An exposed protein surface that mixes charged and aromatic side chains poses a chemical problem: a binder must cover the nonpolar parts while replacing the water it strips from the polar ones. The site here, on a DUF4362 domain-containing protein from Bacillaceae, was such a surface, built from strands and loops. The binder was a helical minibinder of 94 residues. All structures and binding effects came from computation, not measurement.

Target sequence: MIKIKKTSKLLGTVDMHGDIENIDRFKKFINNFDKGQKDSIRVIRYTTEGDPVLRDLEYDGEAIISTFDTRRDKYGKGSINTATCESIEEVETAERTDYLLDDCENIADHTILVIWK

Starting binder: SEIKKEVIDNFKYALRSLGVTKEVDEIAERLYKKSIEVLKKYGVLTEEGMKKYLSKRIVYDRLLSIKQNNPNPTMEEIIKAFEKRFDVFVGKNQ

Co-folded model of the target and the binder:
């Protein structure tokens, strides 16, 4: 896996097929959202094939704008999807916790981050 | 076998978790068959190989990638995309 430091560190959390770097930045984003405070984050997930899938979240104090970009995934069709969502749902099971965008308009995929136990 | 059942259960788990509700049993069986073909192709069809490449987390991540690129995939689209991605994944680790 190639280094992913500086650009991701600026606004991002990186998911390496369940090995998550900079999770504290994601937790900060969730906390700011819960407080109604503006924040922006990039969540990068690397596929098992090694390609990055990008999700940018912008919370403006009222809504979350999600830009989901799969254009760098060599084994998919590649697209970019912008959605407006009202909330984030945390769904915990015995095996994992999912963070999902909820109450969305024009959303292609609602999975922000999956944390395995 | 125990490992076969475990891998099929991993596929069913991922499919259901990602909102696939139709034909889950059939899709899981076909994904299992394709995964075995690929592991055999690369000479890693062993209990260790199946655990390495077909763990619950790895299977979930792969199906998530397919769904993220095709939100409402047909059965055939799931199987075709899985085989393509899985072949690359296993091949790169050789």
């Amino acid at each position: 896996m190639i280094k992913i430091k500086k650009t991701s560190k600026l606004l991002g959390t990186v998911d390496m097929h369940g090995d998550i770097e900079n999770i504290d930045r994601f937790k900060k984003f969730i906390n700011n959202f819960d407080k109604g405070q503006k924040d922006s984050i990039r969540v990068i997930r690397y596929t098992t094939e090694g390609d990055p899938v990008l999700r940018d979240l912008e919370y403006d104090g009222e809504a979350i704008i999600s830009t989901f970009d799969t254009r760098r995934d060599k084994y998919g069709k590649g697209s970019i999807n912008t959605a407006t969502c009202e909330s984030i749902e945390e769904v915990e099971t015995a095996e994992r916790t999912d963070y999902l965008l909820d109450d969305c308009e024009n959303i292609a995929d609602h999975t922000i981050l999956v944390i395995w136990k | 076998s125990e490992i076969k059942k475990e891998v099929i259960d991993n596929f069913k788990y991922a499919l259901r978790s990602l909102g696939v509700t139709k034909e889950v049993d059939e899709i899981a069986e076909r994904l299992y068959k394709k995964s075995i073909e690929v592991l055999k192709k690369y000479g890693v069809l062993t209990e260790e190989g199946m655990k390495k490449y077909l763990s619950k987390r790895i299977v979930y991540d792969r199906l998530l990638s397919i769904k993220q690129n095709n939100p409402n995939p047909t059965m055939e689209e799931i199987i075709k995309a899985f085989e393509k991605r899985f072949d690359v994944f296993v091949g790169k680790n050789q």

Binder helix 4 ran across the site, from target W116 past R45 to the loop around D73. Helix 1 lay by target E95 and R96, and helix 5 by target E49 and Y75. Every mutation was in the binder, and each trial was built on and compared with the reference, the best design up to that point.

Trial 1, Y13L/N69F, was predicted to be strongly damaging. In the reference, Y13 lay against target E95 and W116 and hydrogen-bonded to R96, while N69 hydrogen-bonded to target D73. Neither leucine nor phenylalanine has a polar group to keep such bonds. The variant could not be placed reliably, so the cause remained an inference.

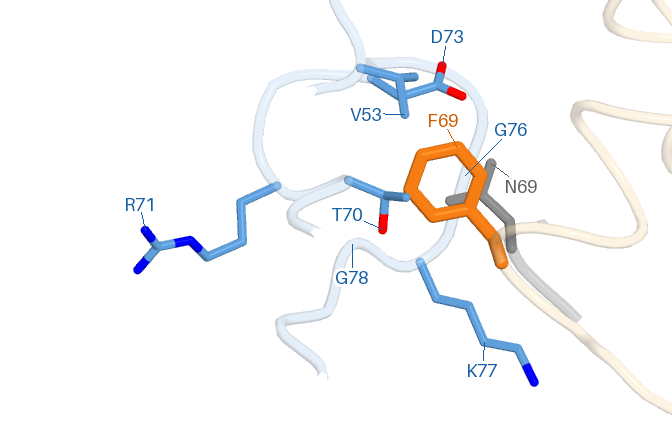
N69F laid onto the earlier pose near target T70, D73 and G76, with the old side chain gray, the new one orange and target residues blue. In every panel, a dashed line is a polar contact in that particular model; the description keeps to bonds found in a majority of the models.

Trial 2, E23N/R57K/D61E, was predicted to bind better. On helix 4, K57 kept the arginine's packing on target G18 and W116, adding a salt bridge to D19 and a hydrogen bond to the G18 backbone. E61 still paired with target R45 and gained a hydrogen bond to W116, although it sat near the like-charged D15 and binder S65 lost its bond to R45. Loop position 23 stayed out of contact. The new polar bonds plausibly helped, and this variant became the reference.

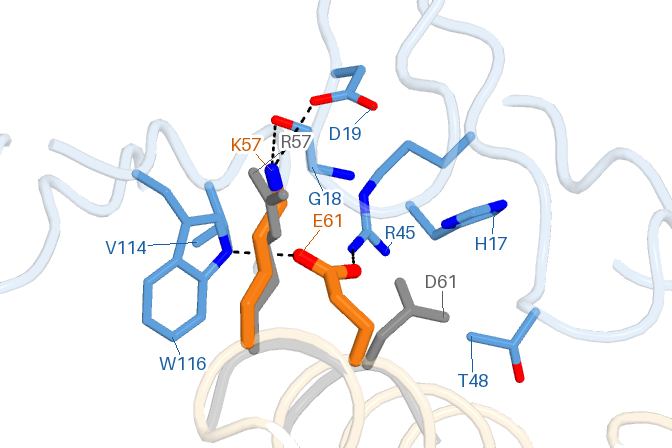
D61E and R57K beside target G18, D19, R45 and W116.

Trial 3, K56Q/R85F, was expected to hurt badly. Q56 on helix 4 still touched target E95 but lost the lysine's salt bridge to it and its packing on W116. On helix 5, R85 had formed salt bridges with target E49 and D73 and engaged Y75, whereas F85 only rested against T48. Removing positive charge from both acidic regions may have been costly.

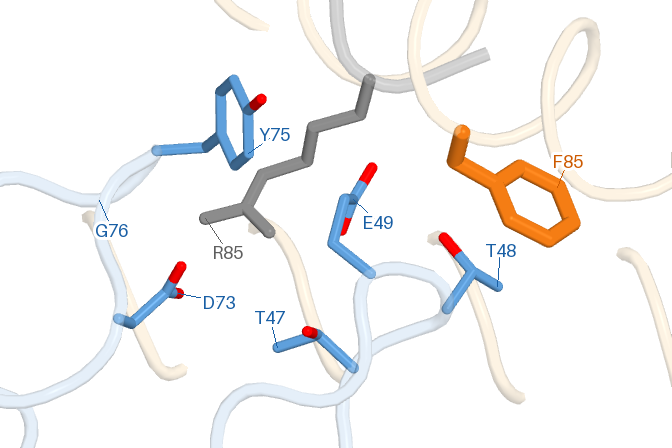
R85F near target T48, E49, D73 and Y75.

For trial 4, K57G/E61R/N69H, the prediction was severely deleterious. No trustworthy pose emerged. Glycine removed the side chain that paired with target D19 and may have loosened helix 4, while arginine at 61 would face the positive target R45. Any separate effect of H69 was hidden.

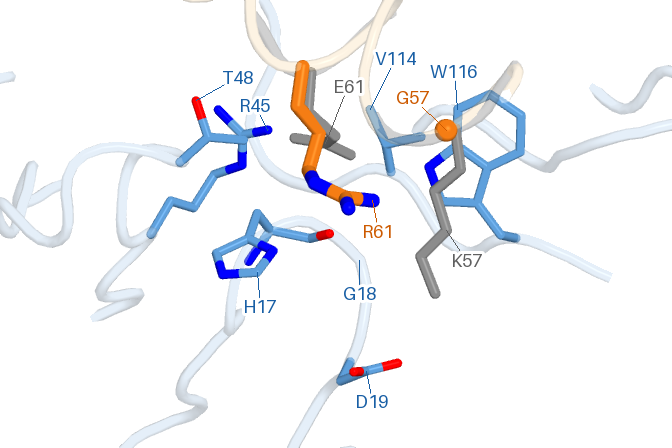
E61R and K57G laid onto the earlier pose near target D19, R45 and W116.

Trial 5, Y13R/K57R/Q68L, was predicted to bind far worse. R13 on helix 1 lost the tyrosine's hold on target E95 and R96. R57 packed on target G18 and W116 without the lysine's polar bonds. L68 on helix 4 still met target F68 and D109 but could not make glutamine's hydrogen bonds to R45 and D109. The shared loss of polar partners was a likely explanation.

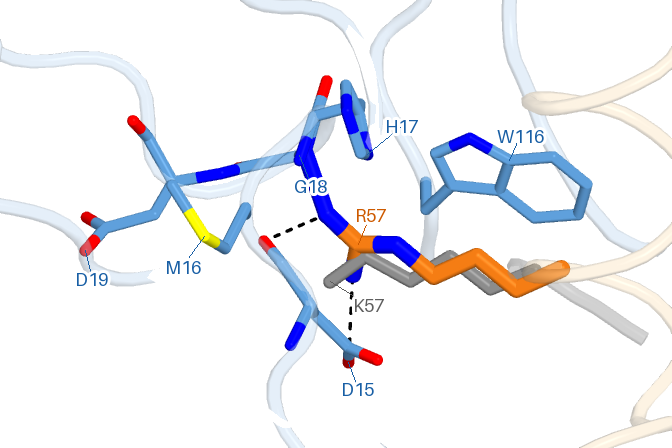
K57R beside target G18, D19 and W116.

The R85G/K92M pair of trial 6 was predicted to be roughly neutral. G85 merely grazed target T48, giving up the arginine's salt bridges, and M92 lost the lysine's hydrogen bond to the target E49 backbone. Binder E61 and R62 picked up other contacts, but these did not clearly explain the tolerance. R85 thus appeared dispensable in this combination, and the reference was kept.

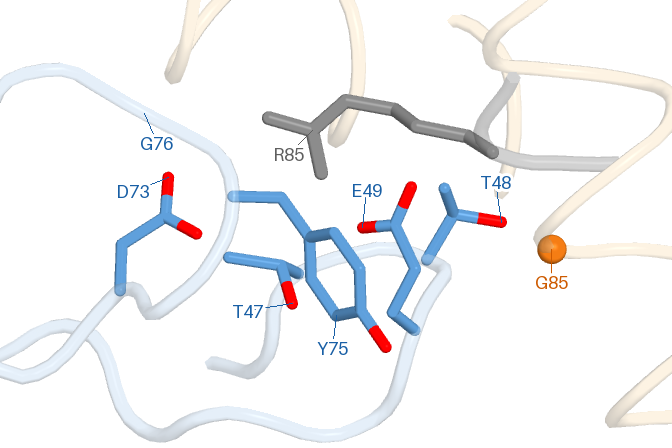
R85G near target T48, E49, D73 and Y75.

In trial 7, E61D/E83V was predicted to be advantageous. Back at aspartate, position 61 kept its salt bridge to target R45 and its packing on H17, but lost the hydrogen bond to W116. Binder S65 regained its bond to R45, perhaps because the shorter acid left room, while K57 lost its bond to the target G18 backbone. Position 83 on helix 5 had no lasting target contact either way, and its share was unknown. Both mutations were carried forward.

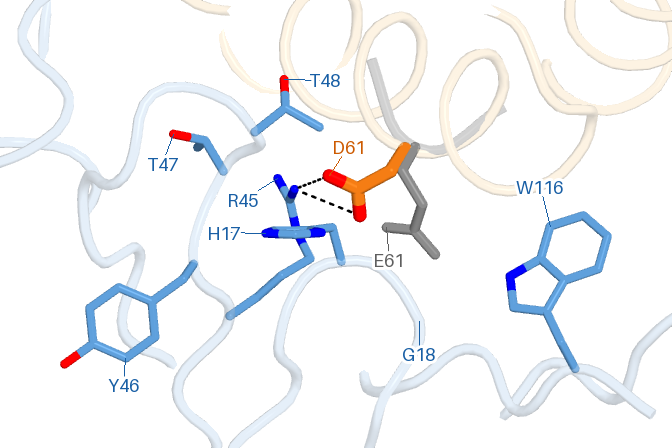
E61D beside target H17, R45 and W116.

Trial 8, V59T/N69H, was predicted to be beneficial. H69, late in helix 4, preserved the asparagine's hydrogen bond to target D73 and its contact with G76. It also packed on target T70 and D73 and bonded to the G78 backbone. An imidazole offers a flat ring with two polar nitrogens, which seemed to suit this glycine-rich loop. T59 did not engage the target, though an indirect contribution remained possible. This design became the reference.

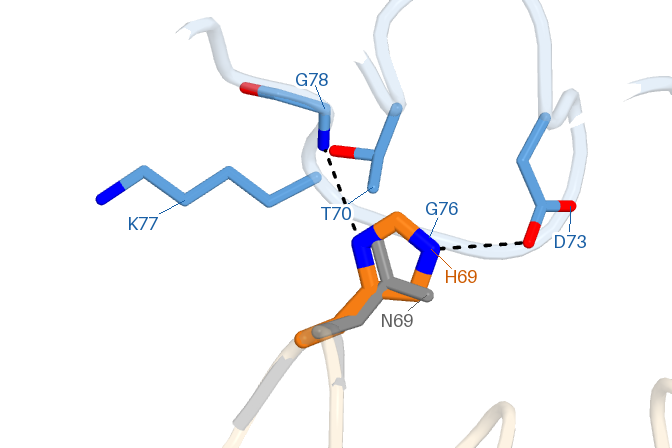
N69H against target T70, D73, G76 and G78.

Trial 9, Y13F/H69K/R85L, was expected to hurt greatly. The complex had no dependable pose. F13 lacked the hydroxyl available to target R96, K69 replaced the ring fitted against the target D73 loop with a flexible chain, and L85 could not pair with target E49 or D73. Their effects could not be separated.

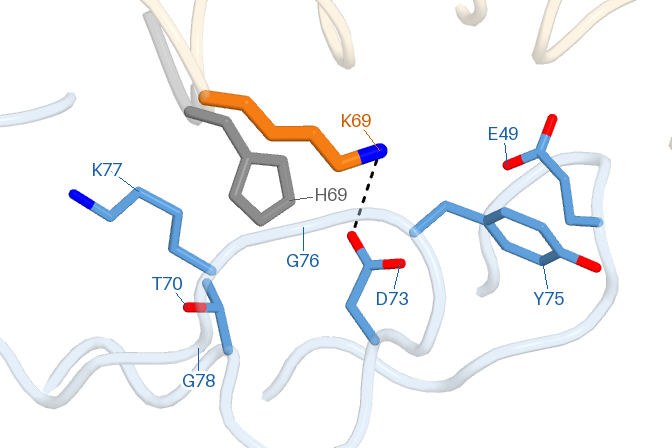
H69K near target T70, D73, G76 and G78.

Much worse binding was predicted for trial 10, K57I/R85T. I57 touched target W116 but lost G18 and the D19 salt bridge. T85 still packed on target E49 and Y75, without the arginine's polar bonds. Binder D61, L64 and Q68 also lost packing, suggesting that helix 4 sat less snugly.

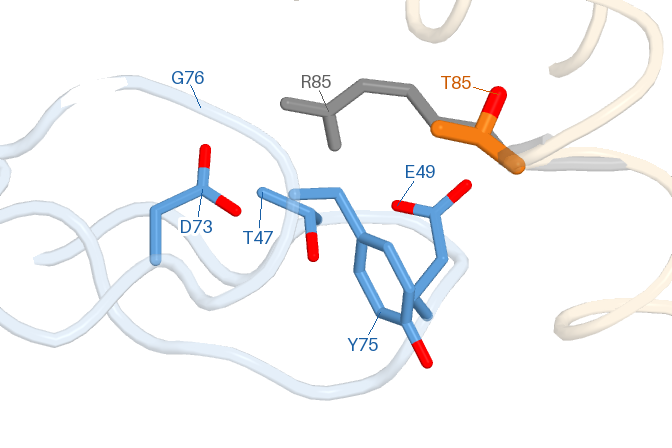
R85T near target E49, D73 and Y75.

Trial 11, S17A/R85K, was predicted to be highly deleterious. On helix 1, A17 lost the serine's hydrogen bond to target R96 and hardly reached it. K85 kept the salt bridge to target E49 but not the bonds to D73 and the Y75 backbone, and binder R62 lost its bonds to target T48 and E49. Since glycine at 85 had been tolerated in another pairing, the missing arginine alone was an unconvincing explanation.

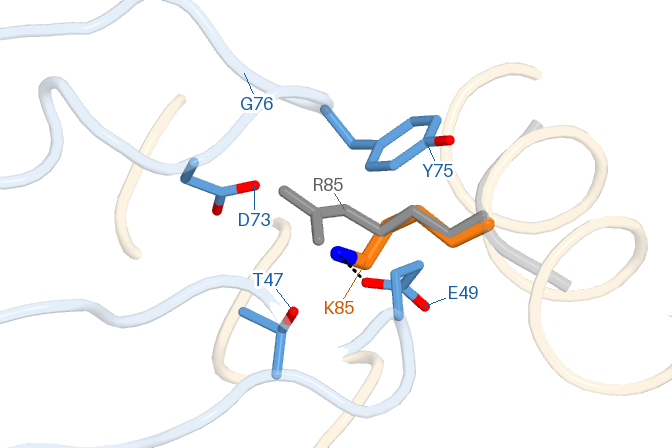
R85K near target E49, D73 and Y75.

With R62E/Q68L, trial 12 was predicted to bind much worse. E62 on helix 4 still hydrogen-bonded to target T48, but the salt bridge with E49 became a close approach of two acids. L68 again kept its packing and lost the hydrogen bonds to target R45 and D109. Repulsion and unsatisfied polar groups could both have contributed.

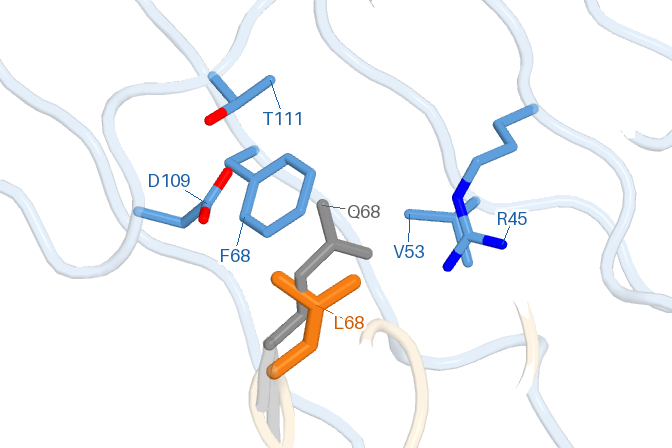
Q68L beside target R45, F68 and D109.

Trial 13, Y13A/H69Y, was predicted to be damaging. A13 no longer reached target E95, R96 or W116. Y69 kept the hydrogen bond to target D73 and extended its packing to K77, but missed the G78 backbone. The larger ring fitted the loop, yet apparently did not make up for what the pair removed.

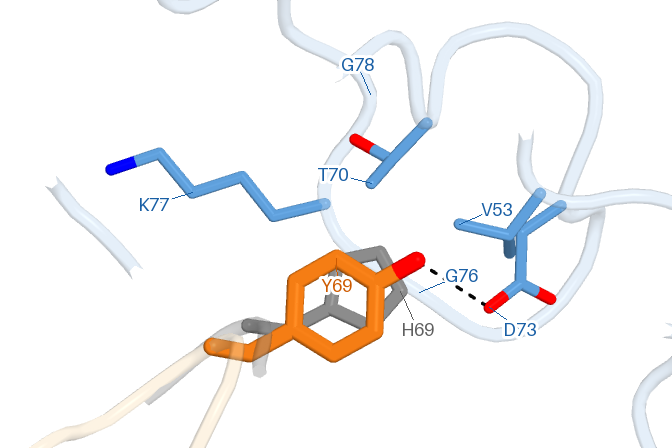
H69Y against target T70, D73, G76 and K77.

Trial 14, K57E/R85K, was expected to hurt severely. The prediction left the binder's position uncertain. Glutamate at 57 would put a negative charge beside target D19, the lysine's former partner, making repulsion a reasonable suspect. K85 could also have played a part.

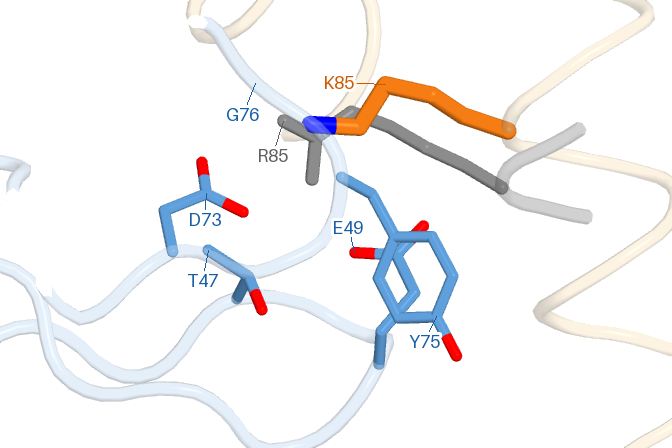
R85K near target E49, D73 and Y75.

In trial 15, K56E/H69S was predicted to bind worse. E56 kept the packing on target W116 but brought an acid close to E95. S69 held the hydrogen bond to target D73, and its backbone bonded to that of K77, but the histidine's contacts with T70 and G78 were gone. Charge repulsion and thinner coverage of the loop were both plausible costs.

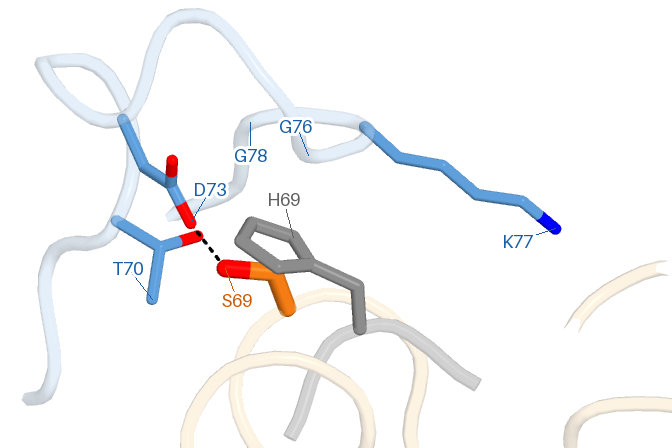
H69S beside target D73, G76 and K77.

A strongly deleterious effect was predicted for trial 16, Y60F/S65E. On helix 4, F60 packed on target R96, V114 and W116 just as the tyrosine had. E65 turned the serine's hydrogen bond to target R45 into a salt bridge and bonded to T48, but approached the acidic E49. Binder K57 also lost its pairing with target D19. The added bonds may have come at the price of repulsion and a shifted helix.

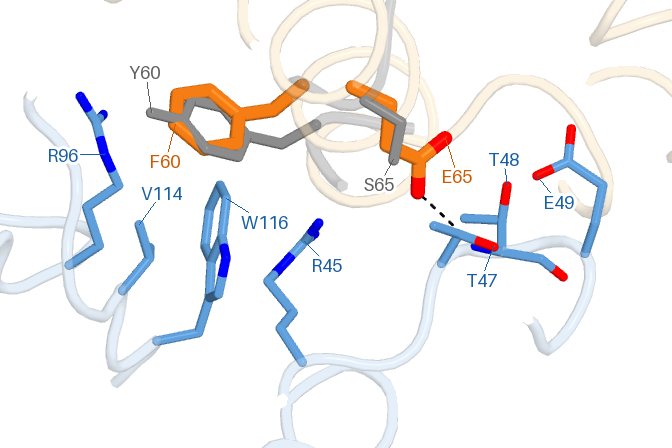
Y60F and S65E near target R45, T48, E49, R96 and W116.

Trial 17, K84W/R85S, was predicted to be very damaging. W84 on helix 5 added packing on target E49 to the lysine's contact with Y75. S85 hydrogen-bonded to E49 but lost target D73 and Y75. Binder H69 lost its bond to the target G78 backbone and V88 left Y75, so the bulky indole may have disturbed the fit around that loop.

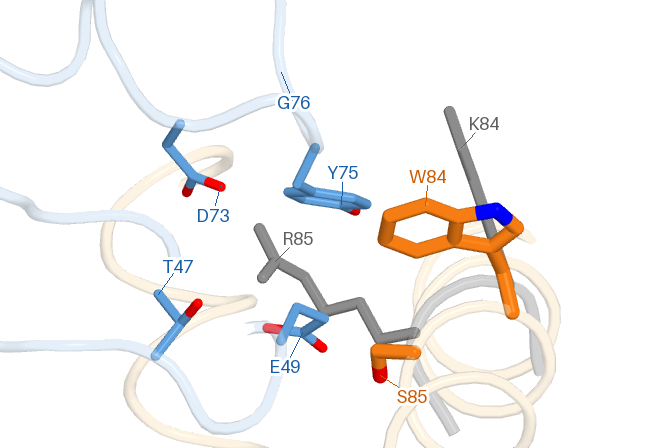
R85S and K84W near target E49, D73 and Y75.

Trial 18, S17V/R85A, was predicted to bind far worse. No credible complex was modelled. Valine removed the hydroxyl that bonded to target R96, and alanine could not reproduce the salt bridges to target E49 and D73. Given the tolerated glycine at 85, suspicion leaned toward position 17, without proof.

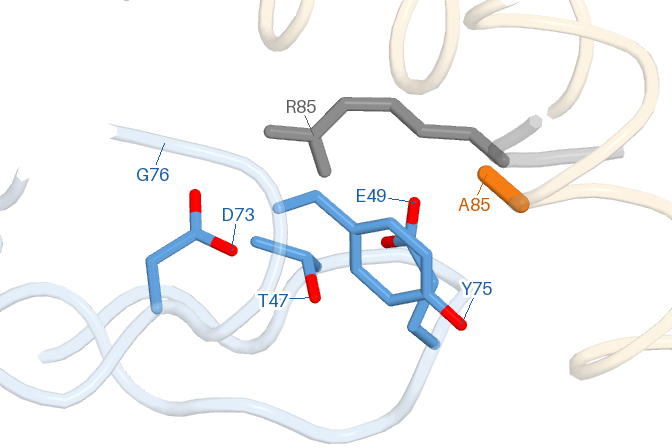
R85A near target E49, D73 and Y75.

Trial 19, Y13F/Y60Q, was expected to hurt. F13 packed on target R96 but lost the hydrogen bond to it and the contacts with E95 and W116. Q60 hydrogen-bonded to R96 and still touched W116, but no longer covered target V114. Binder R62 also lost its polar bonds. Reduced aromatic cover of the V114 and W116 patch was a possible cause.

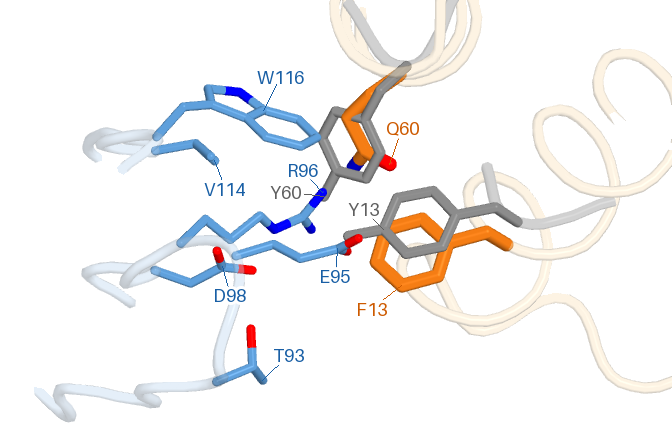
Y60Q and Y13F near target E95, R96, V114 and W116.

The best design was therefore the reference from trial 8. It differed from the start by E23N/R57K/V59T/N69H/E83V, had a confidently modelled interface, and was predicted to bind far better than the starting binder.

Final binder: SEIKKEVIDNFKYALRSLGVTKNVDEIAERLYKKSIEVLKKYGVLTEEGMKKYLSKKITYDRLLSIKQHNPNPTMEEIIKAFVKRFDVFVGKNQ

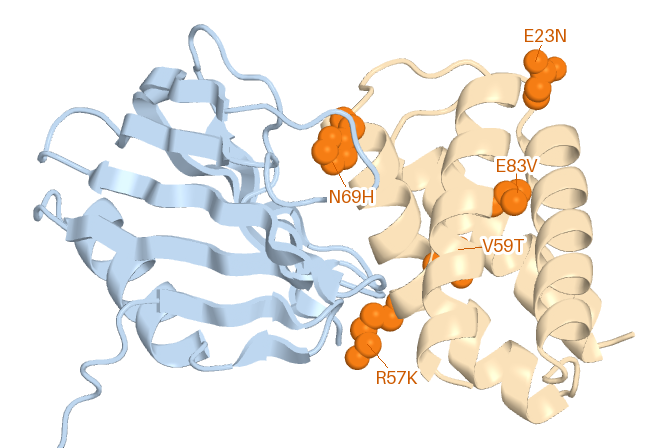
The whole final complex, with the target pale blue, the binder pale orange and side chains that differ from the start as orange spheres.

Since mutations always came in groups, the preferences at single positions were inferences. The predictions favored an interface carried by binder helix 4 with matched charges: K57 for target D19, an acid at 61 for target R45, and R62 for target E49. They favored a small polar S65 and an amide at 68 bonding to target R45, with Q68 also reaching D109, and a polar ring, H69, in the target D73 loop. At the other end, they favored tyrosines at 13 and 60 and K56 over target W116, with the hydroxyls of Y13 and S17 available to target R96. Binder R85 complemented target E49, D73 and Y75, although one variant did as well without it.

The predictions disfavored variants with acids at binder positions 56, 57, 62 or 65, all near target carboxylates, or with a positive charge at 61. They also disfavored those that traded hydrogen-bonding side chains at 13, 17 or 68 for purely nonpolar ones.